Student: The target is a bacterial anti-anti-sigma factor, with this sequence: MRDLTERKRAEEKATLQAREIIEISTPVIQIWDGILMAPLVGTLDSERTQQLMERLLERIVETDSAVALLDVTGVPTIDTRTAQHLAETTTAVRLLGAQAVLTGVRPAIAQTLAHLGVDLGNITTRSTLAAGLRVALNLLNLQMVSGNGSGRKDAQ

The starting nanobody, numbered sequentially, is: QVKLEESGGGLVQAGGSLRLSCAASERLGDLALLAWFRQAPGAEREFVAVIISEGGDTYYADSVKGRFTISRDNAKVTVYLQMNNLKREDTAVYFCAVKDFSYVGGILPVYTYWGQGTQVTVSS

Structure prediction before any mutation:
Amino acid sequence: MRDLTERKRAEEKATLQAREIIEISTPVIQIWDGILMAPLVGTLDSERTQQLMERLLERIVETDSAVALLDVTGVPTIDTRTAQHLAETTTAVRLLGAQAVLTGVRPAIAQTLAHLGVDLGNITTRSTLAAGLRVALNLLNLQMVSGNGSGRKDAQ
Amino acid sequence: QVKLEESGGGLVQAGGSLRLSCAASERLGDLALLAWFRQAPGAEREFVAVIISEGGDTYYADSVKGRFTISRDNAKVTVYLQMNNLKREDTAVYFCAVKDFSYVGGILPVYTYWGQGTQVTVSS
Repeated sequence: MRDLTERKRAEEKATLQAREIIEISTPVIQIWDGILMAPLVGTLDSERTQQLMERLLERIVETDSAVALLDVTGVPTIDTRTAQHLAETTTAVRLLGAQAVLTGVRPAIAQTLAHLGVDLGNITTRSTLAAGLRVALNLLNLQMVSGNGSGRKDAQ
Repeated sequence: QVKLEESGGGLVQAGGSLRLSCAASERLGDLALLAWFRQAPGAEREFVAVIISEGGDTYYADSVKGRFTISRDNAKVTVYLQMNNLKREDTAVYFCAVKDFSYVGGILPVYTYWGQGTQVTVSS
């Protein structure tokens, strides 16, 4: 009983520390040659979203990346201003010659984006980060998997 | 910390086949990229094949497409590379690599692990 209470406190503290690190830093991670990822976690506000997006654009130029994954798996809700910032960022990413993919789009987030009427343009969206990775790898690697020799053949 | 151990390399005649294995010391995350790279003498390391642990989608370099097949077991602790119709140009040290993605307390760390490599030599 006492061990469970102390373990729960330790787990809660570790979780709070991890959220604090993310909220202080806005990490843009290179997960593959030519692929950047920006995990959006917790409550998104306008300032934090702006900082992350500015860092993403800088990293695209620095690494000459072709794909940027914007992952909202860890975002419970999204408001109008944040949705507009995402739209502006996808436009800027495309102007730098890269493609943006919005990942982790759960039904609730999709309904919110549709309700808010924010035009995300032609941004590719996927419900999971894994699905976005498939898009990104197709854009980079197999290039012209023009025949049925695509990377998904074994999954058939 | 995950450790990767390659095996299955060796000497083979052109047109022959080899199967490489890469064993991970522990189960990998559901969201990981499991890959093979290779490096010939005097050359830069180059991509060969990758499989996404979730869903099992596979992707190949053009030079090996149709000849090589990457796969994994259901326990996600072993990655395989079946190499058929081997050519002299396939001679290299082959490396297993893993990028493991796991959310931890709201952070998405990316861990990159490399094996030590296994030699594949294709004779004429």

Tutor: Every structure and change in binding discussed here is predicted, not measured.

Student: What does Glu54Asp/Lys99Ile do to the nanobody?

Tutor: It underperforms badly in silico. Originally, Glu54 in CDR2 rests against target Ala130, and Lys99 in CDR3 against target Ile31 and Trp32. The mutant has no reliable docked structure, so its contacts are unknown.

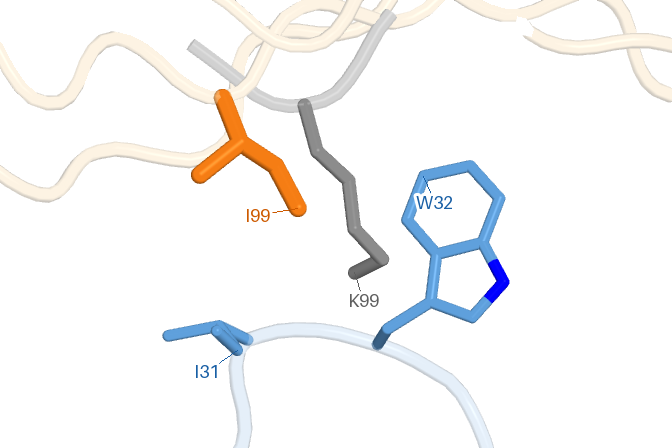
Lys99Ile beside target Ile31 and Trp32, with old side chains gray, new ones orange and target residues blue. Each close-up shows one of several predicted models, with close polar atoms joined by dashes; the text goes by what most predictions agree on, which may be fewer bonds.

Student: And Lys99Ile alone?

Tutor: Another large predicted loss, again without a dependable pose. Isoleucine should suit those hydrophobic neighbors, so simple chemistry doesn't explain it. The starting design remains the incumbent.

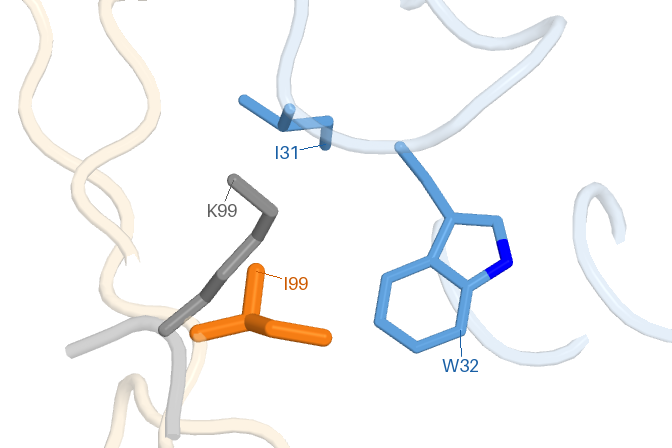
Lys99Ile overlaid on the starting pose, near target Ile31 and Trp32.

Student: What about Leu33Thr/Phe101Val?

Tutor: It comes out far behind in the prediction, with no clear placement. Leu33 in CDR1 lies against target Trp32, and Phe101 in CDR3 against target Ile31. Both replacements are smaller and may leave hydrophobic surface uncovered, though their effects can't be separated.

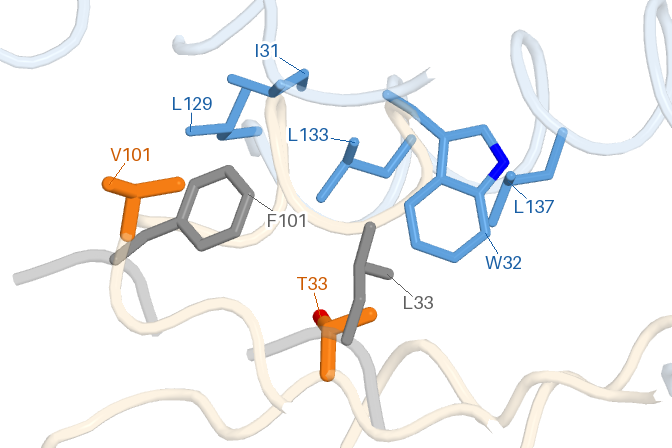
Leu33Thr/Phe101Val overlaid on the starting pose, with target Ile31, Trp32 and Leu133.

Student: How does Leu33Val/Gly55Glu fare?

Tutor: The modelled interface deteriorates sharply, leaving the pose uncertain. Valine, like threonine, may be too short to cover target Trp32. Gly55 has no lasting target contact, but replacing a flexible glycine could also strain CDR2.

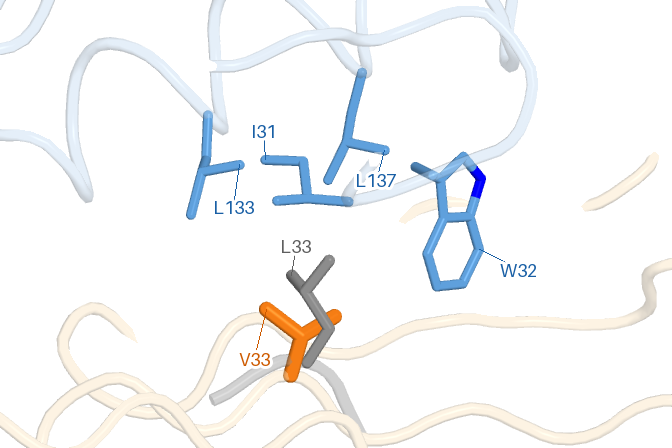
Leu33Val overlaid on the starting pose, near target Ile31, Trp32 and Leu133.

Student: And Leu34Glu/Thr112Ser?

Tutor: It outperforms the starting design in silico and becomes the incumbent. Neither position 34 in CDR1 nor 112 in CDR3 steadily touches the target, before or after. The nanobody shifts, however, and its Phe101 gains contact with target Leu129. The benefit is presumably indirect, perhaps through loop shape, and could come from either substitution.

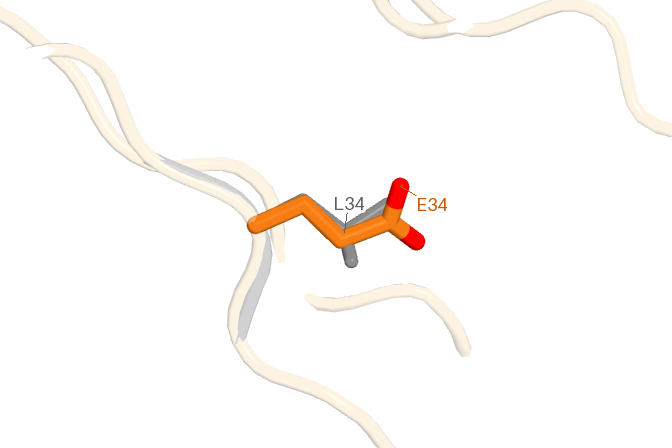
Leu34Glu with the old binder overlaid on the new pose, and no target residue close enough to draw.

Student: What does Lys99Ile do in this background?

Tutor: Now it brings a predicted gain, and it is carried forward. Ile99 keeps lysine's contacts with target Ile31 and Trp32, without bringing a charge to that hydrophobic patch. As the pose adjusts, binder Val50 reaches target Leu137 and binder Glu54 forms a salt bridge with target Arg134. Binder Ala97 meets Trp32, while framework Phe47 leaves it. The same substitution failed earlier, so its value evidently depends on the residues at 34, 112 or both.

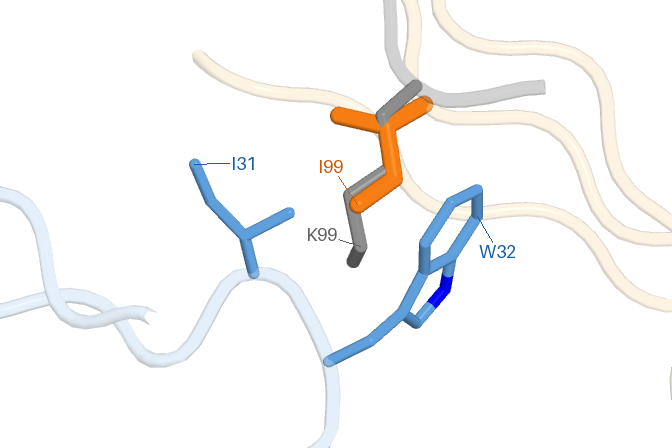
Lys99Ile against target Ile31 and Trp32.

Student: What happens with Tyr59Glu/Leu108Tyr?

Tutor: The predicted effect is strongly negative, and no convincing complex emerges. In the incumbent, Tyr59 in CDR2 lies on target Leu137 and Asn138, and Leu108 in CDR3 on target Met37 and Pro39. Glutamate trades a broad ring for a charge, while tyrosine may crowd leucine's site. Either could be responsible.

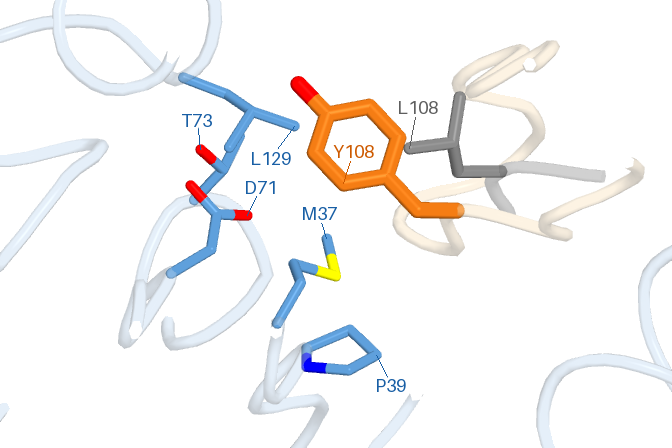
Leu108Tyr near target Met37, Pro39 and Leu129.

Student: And Ile52Trp/Phe101Ile?

Tutor: It falls well behind in the prediction and finds no settled pose. Ile52 in CDR2 fits against target Arg134 and Leu137, where tryptophan may be too bulky. Phe101 spans target Ile31, Leu129 and Leu133, a reach that isoleucine may lack.

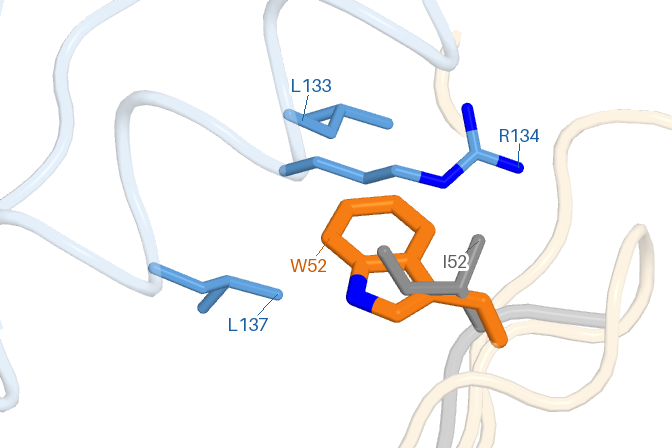
Ile52Trp overlaid on the incumbent's pose, with target Leu133, Arg134 and Leu137.

Student: How about Ile52Phe/Thr58Ala?

Tutor: A large predicted loss, with the docking unresolved. Thr58 has no regular target contact, so I suspect the ring at 52 crowds the target helix. Still, neither aromatic replacement appears alone.

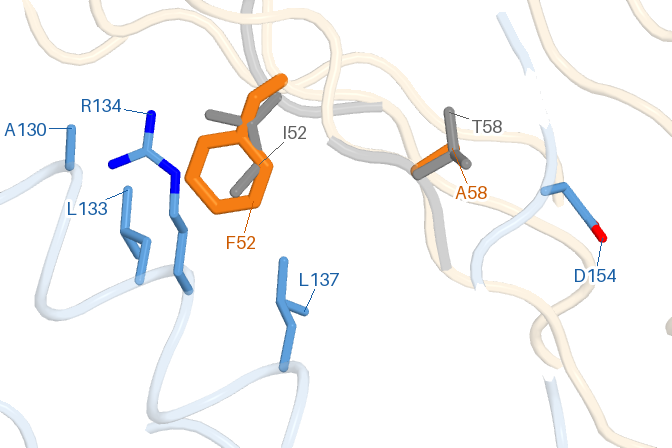
Ile52Phe/Thr58Ala overlaid on the incumbent's pose, near target Ala130, Arg134 and Leu137.

Student: What does Ala32Ser/Glu34Leu give?

Tutor: It underperforms heavily in silico and cannot be placed reliably. Neither CDR1 position holds a target contact in the incumbent. Restoring Leu34 may undo something that Ile99 depends on, which would fit the earlier results, but Ser32 could also be to blame.

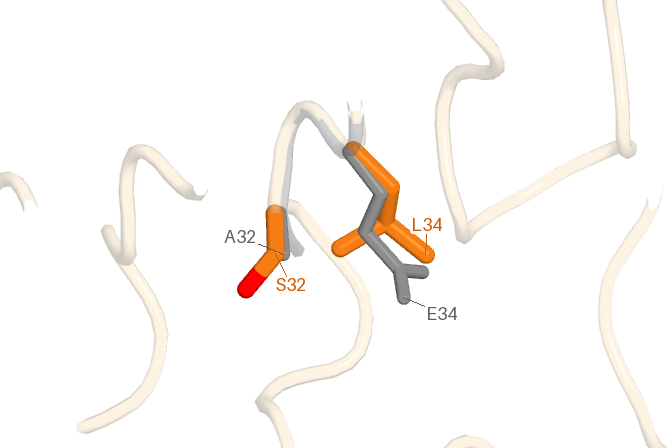
Ala32Ser/Glu34Leu overlaid on the incumbent's pose, with no target residue close enough to draw.

Student: And Gly106Ile?

Tutor: The modelled interface deteriorates greatly. Gly106 in CDR3 only grazes target Gly74, whereas isoleucine presses against both Gly74 and Arg19. But the pose moves, and binder Tyr103 loses its hydrogen bonds to target Asp71 and Thr73, along with its packing on Thr73. The new contact apparently costs a more valuable polar anchor.

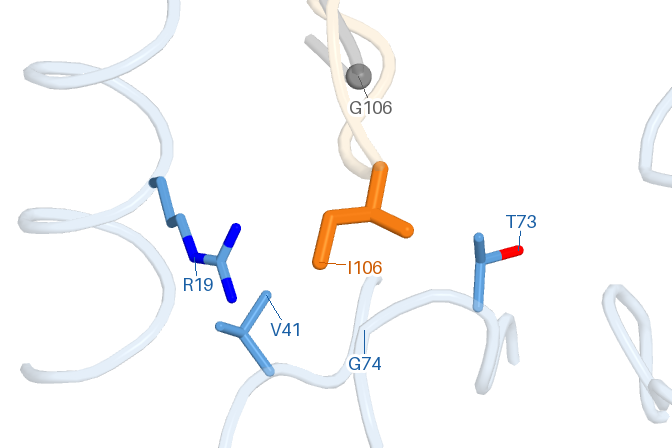
Gly106Ile among target Arg19, Thr73 and Gly74.

Student: What is the effect of Asp57Ser?

Tutor: The prediction is about level, so the incumbent stays. Asp57 in CDR2 lies against target Arg134 and forms a salt bridge with it; serine merely brushes it in a shifted pose. That bridge seems dispensable, perhaps because binder Glu54 also pairs with the arginine.

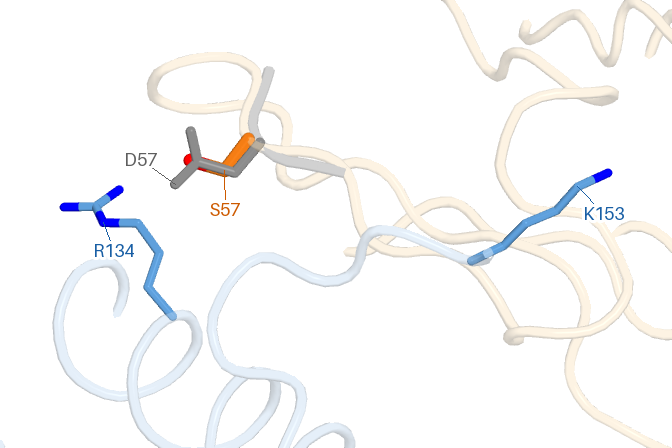
Asp57Ser near target Arg134 and Lys153.

Student: And Asp57Glu/Val98Arg?

Tutor: It comes out far behind in the prediction, without a trustworthy pose. Glutamate keeps the charge that suits target Arg134, and position 57 tolerates serine. That casts suspicion on Arg98, a long, charged replacement for a CDR3 valine that just skims target Trp32, though it isn't isolated.

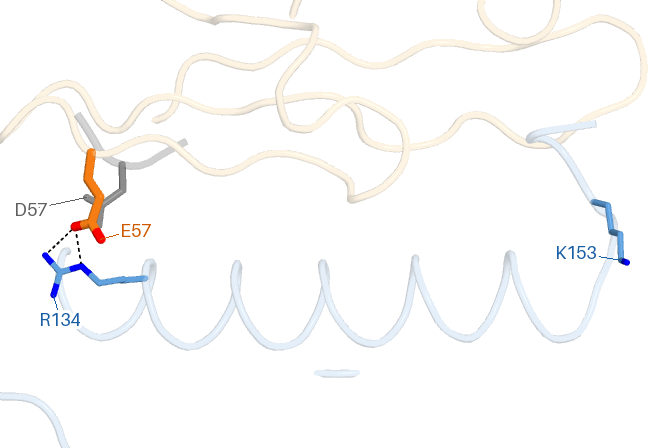
Asp57Glu near target Arg134 and Lys153.

Student: What about Ile99Thr/Tyr111Lys?

Tutor: There is little predicted change, and the incumbent holds. The smaller Thr99 only lightly touches target Ile31 and Trp32, and position 111 in CDR3 stays off the interface. The pose shifts, losing binder Glu54's salt bridge and Ala97's contact with Trp32, while binder Phe47 returns to that tryptophan. These changes may roughly offset each other.

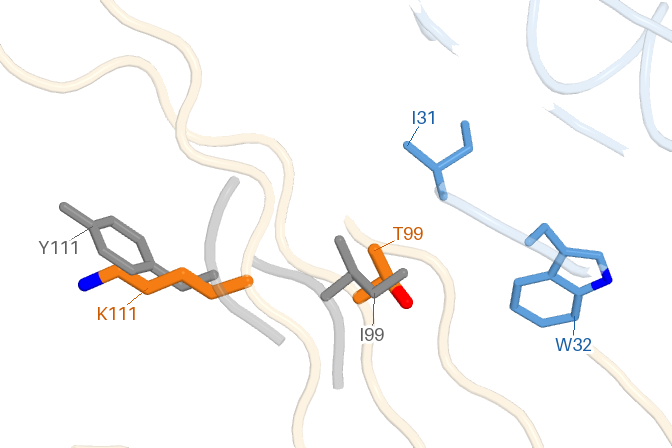
Ile99Thr/Tyr111Lys with target Ile31 and Trp32.

Student: How does Glu54Asp/Pro109Tyr compare?

Tutor: The modelled interface improves, making this the incumbent. Asp54 preserves glutamate's packing on target Ala130, plus the backbone hydrogen bond and salt bridge to target Arg134. Position 109 in CDR3 has no steady target contact either way, and binder Ile52 loses touch with target Leu137. These contacts don't explain the gain, and neither substitution can take sole credit.

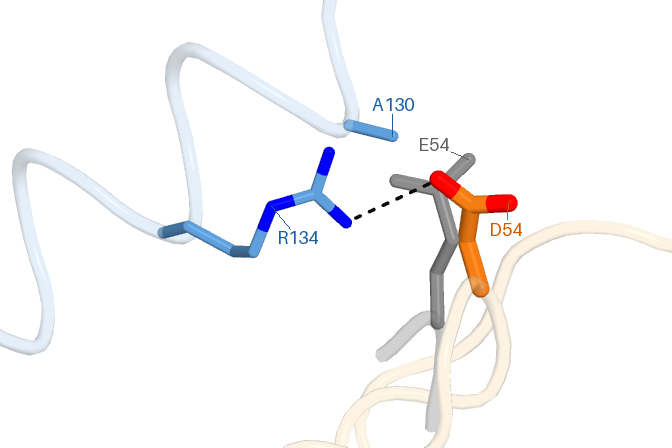
Glu54Asp beside target Ala130 and Arg134.

Student: And Asp54Tyr?

Tutor: The predicted effect is severely negative, with no well-defined complex. Tyrosine removes the charge that pairs with target Arg134 and puts a large ring beside target Ala130. Since the threonine mutant at 99 loses this salt bridge at little net cost, bulk may matter as well as charge.

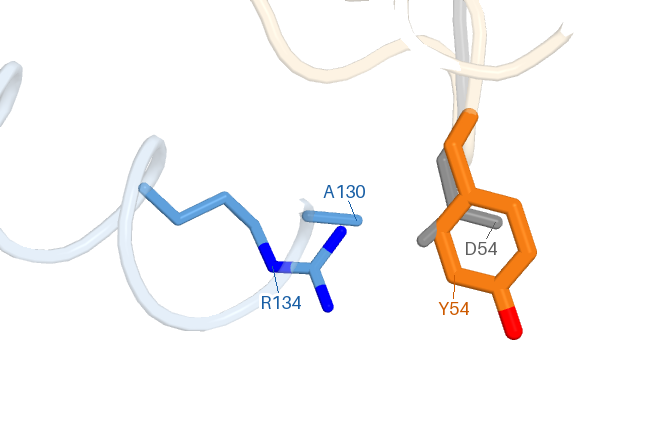
Asp54Tyr overlaid on the incumbent's pose, near target Ala130 and Arg134.

Student: Which design is best overall?

Tutor: The one carrying Leu34Glu/Glu54Asp/Lys99Ile/Pro109Tyr/Thr112Ser, which far outperforms the start in silico and has a confidently modelled interface.

Its sequence is: QVKLEESGGGLVQAGGSLRLSCAASERLGDLALEAWFRQAPGAEREFVAVIISDGGDTYYADSVKGRFTISRDNAKVTVYLQMNNLKREDTAVYFCAVIDFSYVGGILYVYSYWGQGTQVTVSS

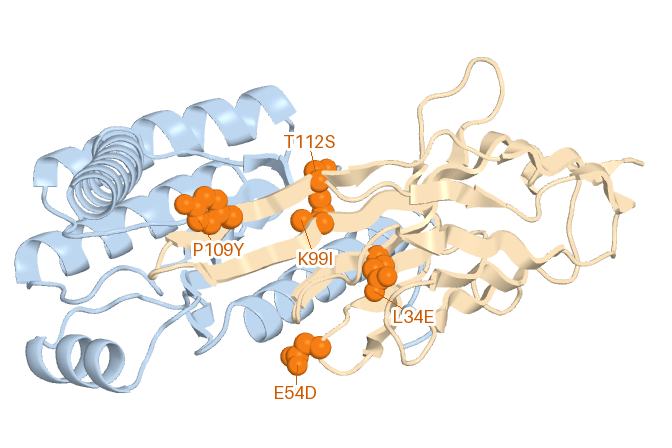
The final complex, with the target pale blue, the binder pale orange and side chains that differ from the start as orange spheres.

Student: So what does this target want from a binder?

Tutor: The predictions favor broad hydrophobic coverage. Binder Leu33, Phe37, Val50, Ile99 and Trp114 surround target Trp32. Binder Leu31, Phe101 and Leu108 cover the patch formed by target Met37, Leu129 and Leu133, and binder Tyr59 lies on target Leu137 and Asn138.

They also favor a small acidic residue at binder position 54, facing target Arg134, and Tyr103 hydrogen-bonding to target Asp71 and Thr73, with glycine kept at 106. Position 57 is more forgiving. Away from the contacts, retain Glu34 with Ser112, the background in which Ile99 helps, and Tyr109, which arrives with Asp54.

Avoid tyrosine at 54 and isoleucine at 106. Shrinking 33 or 101, putting rings at 52 or 108, and adding charge at 59 or 98 also look unfavorable in the predictions, though that evidence comes only from paired substitutions.